The target is a coiled-coil-helix-coiled-coil-helix domain-containing protein 7 from Calanoida, an order of copepods; the chain used here may be only one domain of it. Proteins of this family are small and helical, with paired cysteines that staple the helices together.

Target sequence: MGKKEDACQVTAVKDPCWRERQFSMKCLDDNGYDKSMCAAHFENFKQCKAFWMNVKFARRKQGLYPLVPESEEERAQFRKKFRDTGEVPTTA

The site lies mostly on helical residues between Ala39 and Lys61, joined by Phe82 and a few loop residues, among them Tyr65 and Leu67. It has two characters. Met53, Phe57, Ala50 and Phe51 offer a greasy surface, while Lys46, Lys49, Lys56, Arg60 and Lys61 surround it with positive charge. A binder has to satisfy both.

The binder is an antibody Fv, a VH domain paired with a VL domain. Its residues are numbered straight along each chain as shown, not by an antibody numbering scheme.

Starting design, VH and VL: VH: QVQLVESGGGVVQPGGSLRLSCAASGFTFEWHTIHWVRQVPGKGLEWVAIIMSFFGSQYYADSVQGRFTISRDNSKKTLFLRMNSLRAEDTAVYYCAKDLGYTGFFDYWGQGTLVTVSS VL: DIQMTQSPSTLSASVGDRVTITCRASQGIYNDLAWYQQKPGKAPKLLIYKASNLQSGVPSRFSGSGSGTEFTLTITSLQPEDFATYYCQQGEDWPTFGQGTKVEIK

The two are predicted to dock like this:
């Protein structure tokens, strides 16, 4: 989290994990598609998807919309709050 | 390959309890989210509950909130649904369904187990 | 909850026909829609996800299109094994399903 490239913010409006997906693909490209070299990137991508699905369901339970924040700044705040508290956040 | 097998269905009176099981194989159970989805015989499908992989958080449809409990045992590769305070409208075939990559779509389903709530 | 409405409820067709089933969402769901096929006594089978992506192992005569609130499933040359009930399902919110479209022999 906290990637600092502006292109990530522009392309992430609908997919909060697009960056993690791209890192997995880059690892495969860099390693001749040897998946064993990229296990950590694959797990990071899965955990990113699981985190935001959890946020979606938690916010739906509270009636908060949009279910997943659309701005990268707000998403970064959610990730920081989870790191700091260990609890799935519903607000920034 | 991927296999999901439900069990524990049966006939129960209103207010009764049942526990359903879903045995899973053919995929890395710990890395995948599995849901319960039910279908009233001859009618439509209704999502029931999810337990999140990695996090363990549980979420329920409004119609079952407070009465049903989803859980999972990673060592046994098994998903559970404890159903309390059953009502006639809970009568359905209950499926466990594997989530397709955290999309909320269901790529593999079990064959289902019938729960009948009848006085 | 996002309501999903399918039309028609029942469709009579012959082998070889082109069949189109429509699914409408009560609010925008982008492309977060799946289609399932279900035969009597069997579990649903995923056909299409994210509105237009064909699931592995599903014949290419099946296709999906649409976005926002209106979606279609098309079967370009109906086969005997395609007589079944079809359901749409949105994944933008808590999953909800259409009421089903039964495709039966004319």
């Amino acid at each position: 989290m906290g990637k600092k490239e502006d292109a990530c913010q522009v392309t992430a409006v609908k997919d909060p994990c697009w960056r993690e997906r791209q890192f997995s693909m880059k690892c495969l490209d860099d390693n001749g598609y040897d998946k064993s070299m990229c296990a950590a990137h694959f797990e990071n991508f899965k955990q990113c998807k699981a985190f935001w699905m959890n946020v979606k369901f938690a916010r739906r339970k509270q009636g908060l919309y949009p279910l997943v924040p659309e701005s990268e700044e707000e998403r970064a705040q959610f990730r920081k709050k989870f790191r700091d508290t260990g609890e799935v956040p519903t607000t920034a | 390959q991927v296999q999901l097998v439900e069990s524990g269905g049966g006939v129960v009176q209103p207010g009764g309890s049942l526990r359903l099981s879903c045995a899973a194989s053919g995929f890395t159970f710990e890395w995948h989210t599995i849901h319960w989805v039910r279908q009233v015989p001859g009618k439509g499908l209704e999502w029931v509950a999810i337990i999140m992989s990695f996090f363990g958080s549980q979420y329920y449809a409004d119609s079952v909130q407070g009465r049903f409990t989803i859980s999972r045992d990673n060592s046994k590769k098994t998903l559970f649904l404890r159903m309390n305070s059953l009502r006639a409208e809970d009568t359905a075939v209950y499926y466990c369904a594997k989530d397709l990559g955290y999309t909320g779509f269901f790529d593999y389903w079990g064959q289902g187990t019938l729960v009948t709530v009848s006085s | 909850d996002i309501q999903m409405t399918q039309s028609p409820s029942t469709l009579s067709a012959s082998v070889g026909d082109r069949v189109t089933i429509t699914c409408r969402a009560s609010q925008g769901i982008y492309n977060d829609l799946a289609w399932y096929q279900q035969k009597p006594g069997k579990a649903p089978k995923l056909l299409i996800y994210k509105a237009s992506n064909l699931q592995s192992g599903v014949p290419s005569r099946f296709s999906g299109s649409g976005s926002g609130t209106e979606f279609t499933l098309t079967i370009t040359s109906l086969q005997p094994e395609d007589f079944a009930t079809y359901y749409c399902q949105q994944g933008e919110d808590w999953p909800t399903f259409g009421q089903g479209t039964k495709v039966e022999i004319k």

All the structures and outcomes below are computed, not measured, so real binding could turn out differently. Each variant is made from the baseline, the best design so far, and a mutation is carried forward only if it is predicted to improve on that baseline.

The first variant carries E92L in the VL, in CDR-L3. In the baseline, Glu92 lies at the edge of the interface, only grazing the target's Lys56 and Leu67. According to the prediction, the E92L variant binds the target far worse than the baseline, which stays as it is. The model finds no placement for Leu92 that it trusts. A likely reason is charge: leucine gives up a negative group in a neighborhood rich in lysine.

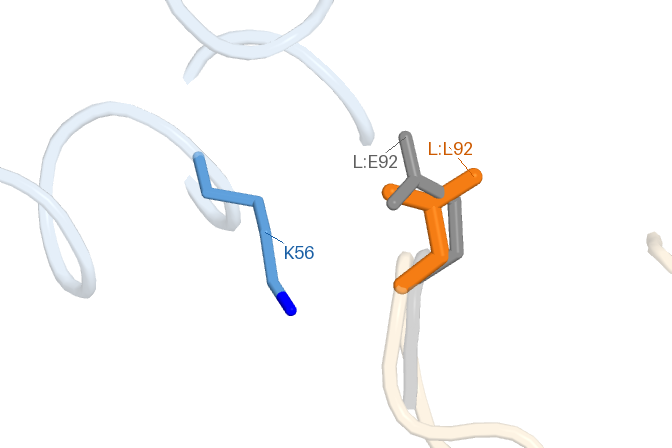
E92L in the VL, laid onto the earlier design's pose, with the old side chain in gray, the new one in orange and the target's Lys56 in blue. Throughout, dashed lines are the polar contacts of just the one model drawn; the description keeps to bonds found in a majority of the models.

Next comes Y59L in the VH, in CDR-H2. Tyr59 does two jobs: it hydrogen-bonds to the target's Asn54 and rests against Asn54, Phe57 and Ala58. With the baseline as the reference, Y59L is predicted to lower affinity for the target by a large margin, and it is dropped. No reliable pose emerges for Leu59. Leucine is greasy enough for Phe57 but has neither an aromatic ring nor a polar group to offer Asn54, which probably matters here.

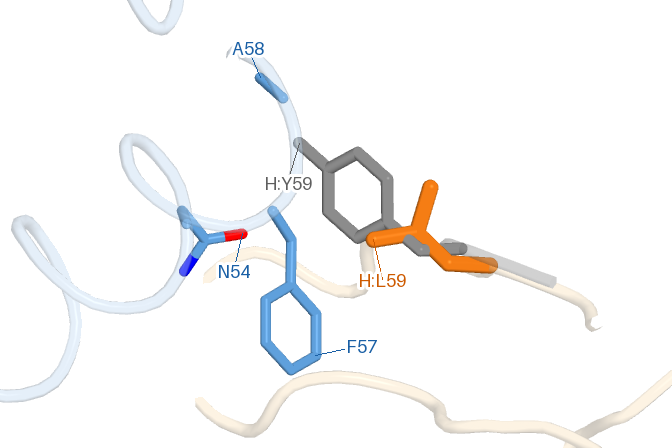
Y59L in the VH, with the target's Asn54, Phe57 and Ala58.

M52S is also in CDR-H2 of the VH. Met52 lies against the target's Met53 and Asn54, in the greasy middle of the site. The M52S change seems to hurt badly in the prediction, and the baseline does not move. The model cannot place Ser52 with any confidence. Serine is smaller and more polar than methionine, so it presumably cannot replace the hydrophobic contact with Met53.

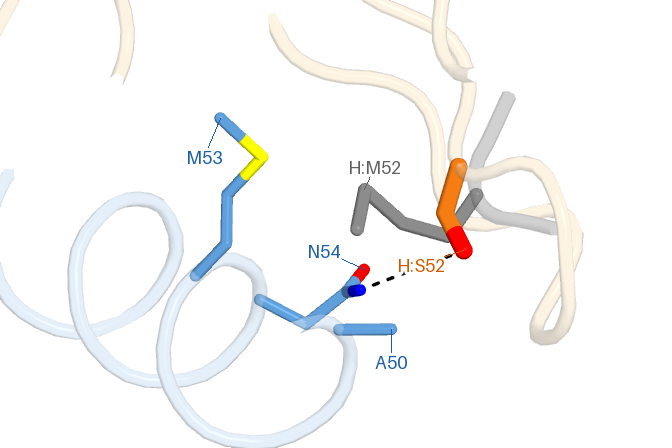
M52S in the VH, with the target's Ala50, Met53 and Asn54.

The next variant has H35L in the VH. His35 belongs to CDR-H1 and makes only a marginal contact with the target's Met53. As long as H35L is included, the binder is expected to underperform the baseline by a wide margin, so His35 stays. Leu35 has no dependable modelled pose. The contacts do not explain so large a drop, since His35 has little to lose at the target and a leucine beside a methionine looks harmless on paper.

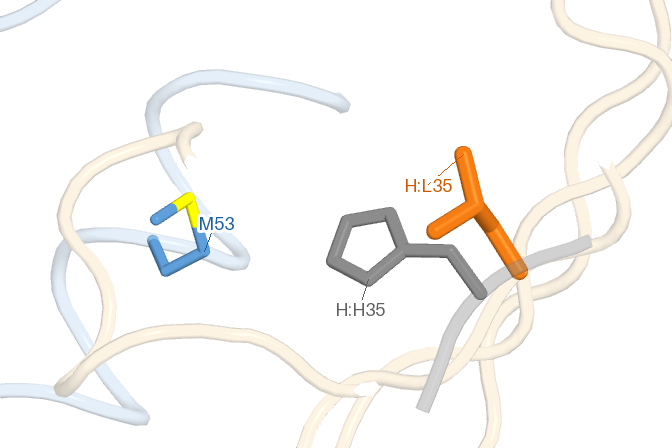
H35L in the VH, with the target's Met53.

E92W returns to CDR-L3 of the VL, where Glu92 still just grazes the target's Lys56 and Leu67. This time the replacement is large and aromatic. Re: E92W on this binder, the prediction is that it binds the target much more loosely, and the baseline is kept. Trp92, like Leu92 before it, gets no pose worth trusting. Both replacements remove the negative charge, so the inference drawn from leucine still holds: an acid seems to suit this lysine-rich edge.

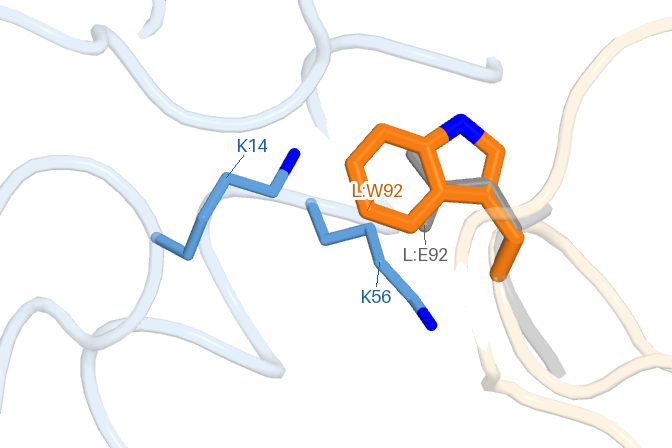
E92W in the VL, laid onto the earlier design's pose, with the target's Lys14 and Lys56.

F55Y, in CDR-H2 of the VH, is a subtler mutation, adding one hydroxyl to an aromatic ring. Phe55 sits against the target's Ala50, Phe51 and Phe82. The sequence containing F55Y is predicted to bind the target with about the same tightness as the baseline, so it is not carried forward. Tyr55 touches the same three residues. The ring probably does most of the work, with the hydroxyl neither adding nor costing much.

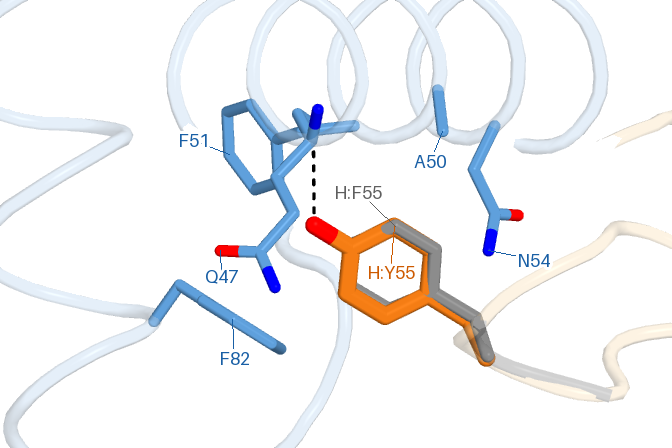
F55Y in the VH, with the target's Gln47, Ala50, Phe51, Asn54 and Phe82.

N31D is in CDR-L1 of the VL. Asn31 has no steady contact with the target, so this mutation tests whether an idle position can be put to work. According to the prediction, the N31D variant binds the target better than the baseline, and it becomes the new baseline. Asp31 forms a salt bridge with the target's Lys14. The likely gain is this pairing of opposite charges, which neutral asparagine cannot make.

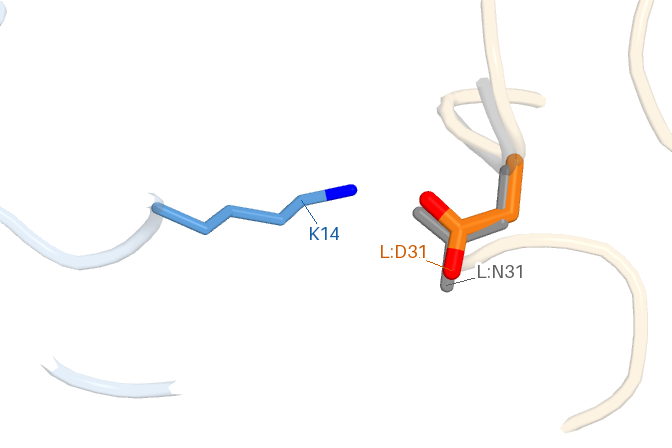
N31D in the VL, with the target's Lys14.

From here on, every variant includes Asp31. Y59E goes back to CDR-H2 of the VH, where Tyr59 now hydrogen-bonds to the target's Asn54 and lies against Phe57, Ala58 and Lys61. With the new baseline as the reference, Y59E is predicted to lower affinity for the target greatly, and it is rejected. Glu59 has no credible pose. A negative charge near Lys61 might sound attractive, but glutamate lacks the ring that tyrosine sets against Phe57, and that loss may outweigh it.

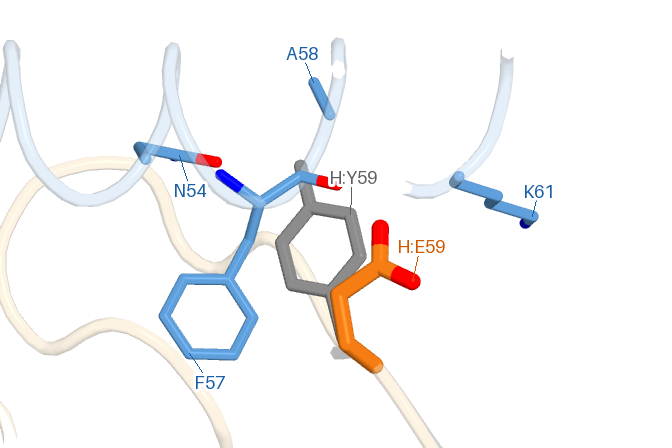
Y59E in the VH, laid onto the earlier design's pose, with the target's Asn54, Phe57, Ala58 and Lys61.

D99N, in CDR-H3 of the VH, swaps an acid for its neutral look-alike. Asp99 rests against the target's Met53. The D99N change seems to hurt, and severely, according to the model; the baseline stands. Asn99 is left without a pose the model can vouch for. Because the two side chains are almost the same size, the lost negative charge is the natural suspect, although the contact with Met53 alone does not show what that charge was doing.

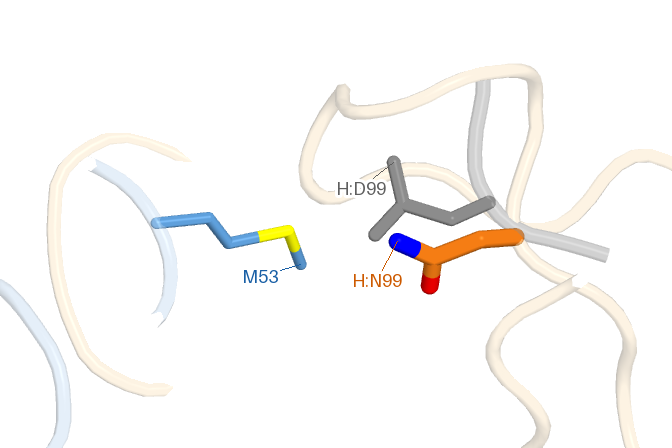
D99N in the VH, with the target's Met53.

I50T is in CDR-H2 of the VH. Ile50 sits on two of the site's main hydrophobic residues, the target's Met53 and Phe57. As long as I50T is included, the binder is predicted to fall far short of the baseline, which remains unchanged. The model gives no firm position for Thr50. Threonine is similar in shape to isoleucine but more polar, so it probably makes a poorer partner for this greasy pair.

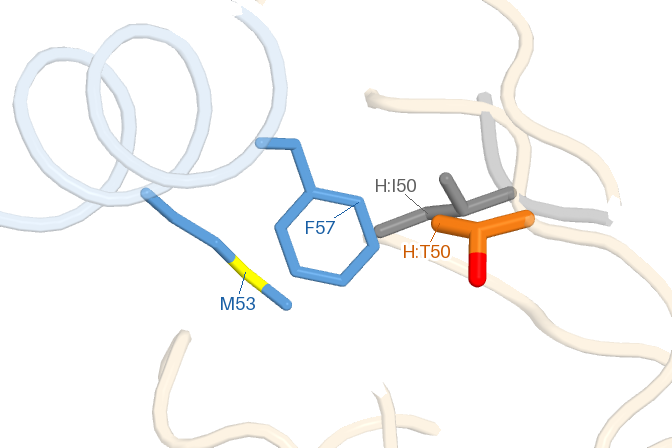
I50T in the VH, with the target's Met53 and Phe57.

Y59I tries a branched, greasy side chain at VH position 59. Tyr59 still has its hydrogen bond to the target's Asn54 and its contacts with Phe57, Ala58 and Lys61. Re: Y59I on this binder, the computed result is much looser binding, and the mutation is discarded. Ile59 cannot be placed reliably. As with leucine, there is no ring and no polar group for Asn54, so hydrophobicity alone does not seem to be enough.

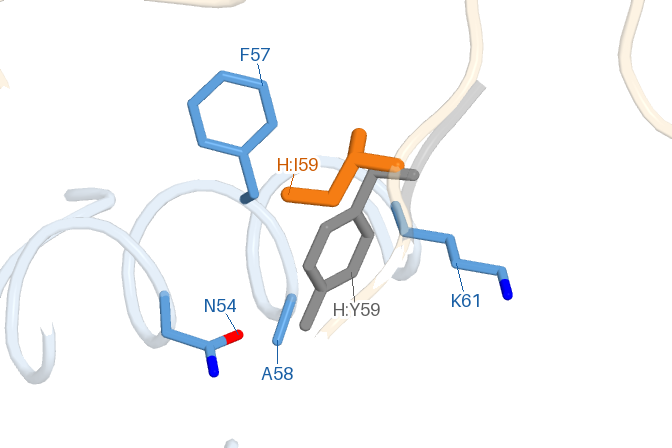
Y59I in the VH, laid onto the earlier design's pose, with the target's Asn54, Phe57, Ala58 and Lys61.

Y59W keeps an aromatic ring at the same VH position and still has a polar group to offer. The residue it replaces, Tyr59, has the same contacts as before: Asn54, Phe57, Ala58 and Lys61 on the target. The sequence containing Y59W is predicted to bind the target more loosely than the baseline, though without the collapse seen with the other replacements here, and it is not kept. Trp59 retains every one of those contacts. Elsewhere in the VH, Met52 gains Ala50, while Tyr60 and Asp62 both pick up Lys61, but Asp99 loses Met53. The contact list does not settle why the balance is unfavorable; tryptophan's greater bulk may be part of it.

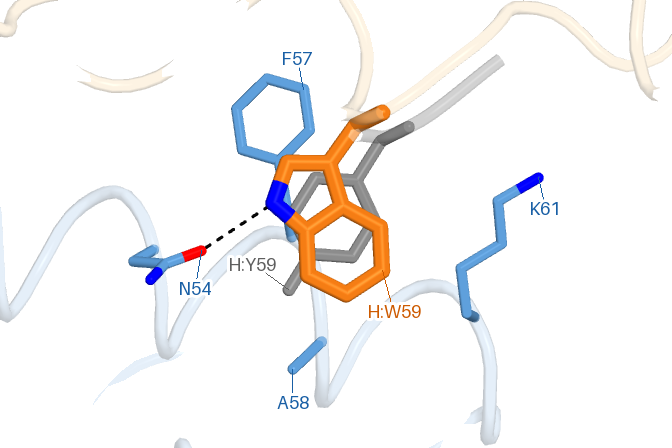
Y59W in the VH, with the target's Asn54, Phe57, Ala58 and Lys61.

Y59R puts a long, positively charged side chain where Tyr59 meets the target's Asn54, Phe57, Ala58 and Lys61. According to the prediction, the Y59R variant binds the target far worse than the baseline, so tyrosine stays. No trustworthy pose is found for Arg59. Arginine can form hydrogen bonds, but it has no aromatic ring and brings positive charge toward Lys61, which probably repels it.

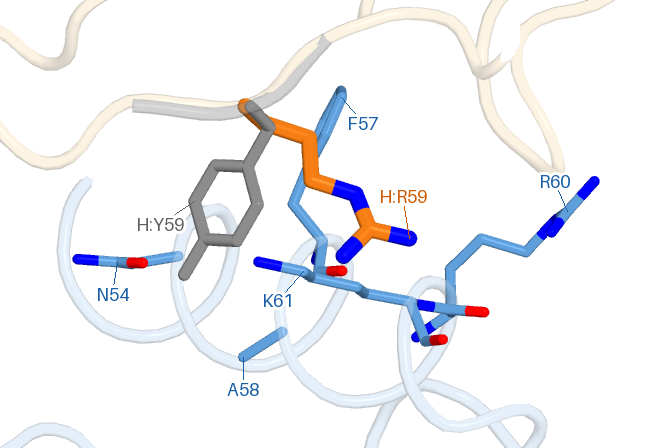
Y59R in the VH, laid onto the earlier design's pose, with the target's Asn54, Phe57, Ala58, Arg60 and Lys61.

S57Y, again in CDR-H2 of the VH, replaces a small residue with a large one. Ser57 makes a hydrogen bond to the target's Asn54. With the baseline as the reference, S57Y is predicted to lower affinity for the target sharply, and it is set aside. Tyr57 now lies against the target's Val88, and its bond to Asn54 is gone. In the VL, Tyr30, Asp32 and Glu92 all gain contacts with Lys14, while in the VH, Trp31 loses Glu43 and Phe54 loses Gln47. The extra bulk probably forces the binder to sit differently, and the new contacts do not make up for it.

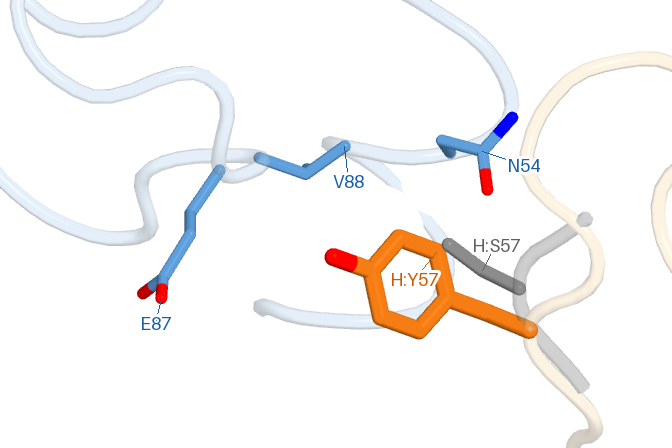
S57Y in the VH, with the target's Asn54, Glu87 and Val88.

G101D is in CDR-H3 of the VH. Gly101 has no side chain to reach out with and only brushes the target's Lys49. The G101D change seems to help in the prediction, and it is carried forward into the baseline. Asp101 forms salt bridges with both Lys46 and Lys49 and also rests against Lys49. An acid placed between two lysines is a plausible source of the gain.

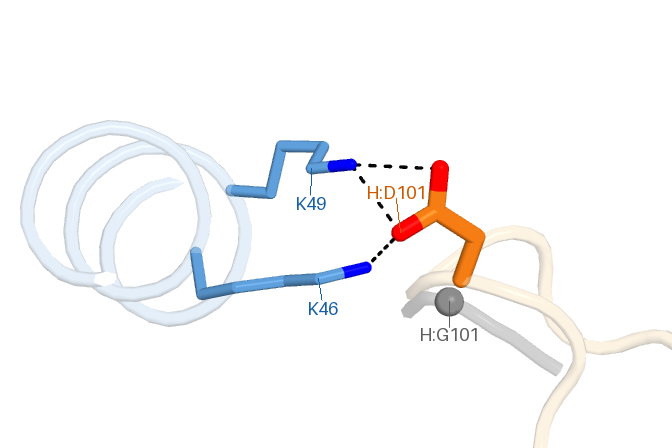
G101D in the VH, with the target's Lys46 and Lys49.

That variant is the overall best: the starting design plus N31D in the VL and G101D in the VH.

Final design, VH and VL: VH: QVQLVESGGGVVQPGGSLRLSCAASGFTFEWHTIHWVRQVPGKGLEWVAIIMSFFGSQYYADSVQGRFTISRDNSKKTLFLRMNSLRAEDTAVYYCAKDLDYTGFFDYWGQGTLVTVSS VL: DIQMTQSPSTLSASVGDRVTITCRASQGIYDDLAWYQQKPGKAPKLLIYKASNLQSGVPSRFSGSGSGTEFTLTITSLQPEDFATYYCQQGEDWPTFGQGTKVEIK

It is predicted to bind far better than the starting design, and the model is moderately confident in its interface. One caution is that the salt bridge from Asp31 to Lys14 is not among the contacts of this final model, so the explanation for N31D is less secure than the one for G101D.

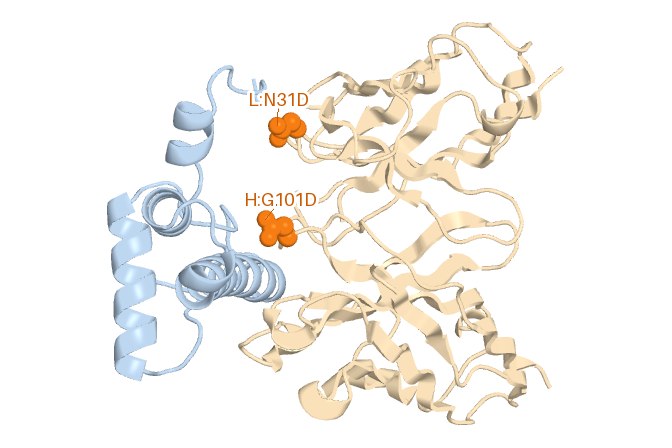
The whole final complex, with the target in pale blue, the binder in pale orange and the side chains that differ from the start as orange spheres.

What does this target want from a binder? The predictions favor a greasy, aromatic center with acids around it. In the VH, positions 50 and 52 call for hydrophobic side chains against Met53 and its neighbors, and the polar replacements tried there do badly. Position 55 wants an aromatic ring, and phenylalanine and tyrosine serve about equally well. Position 59 is the most demanding: tyrosine beats leucine, isoleucine, glutamate, arginine and, by less, tryptophan. Position 57 favors small, polar serine over bulky tyrosine.

Around that center, the predictions favor negative charge facing the lysines: aspartate at VH 101 and VL 31, and glutamate kept at VL 92. Aspartate at VH 99 is also worth keeping, as is histidine at VH 35, though the contacts explain neither well. Acids are not welcome everywhere, as Y59E shows. The things to avoid are polar swaps in the greasy center, lost acids near the lysines, and added bulk where a small side chain already bonds to Asn54.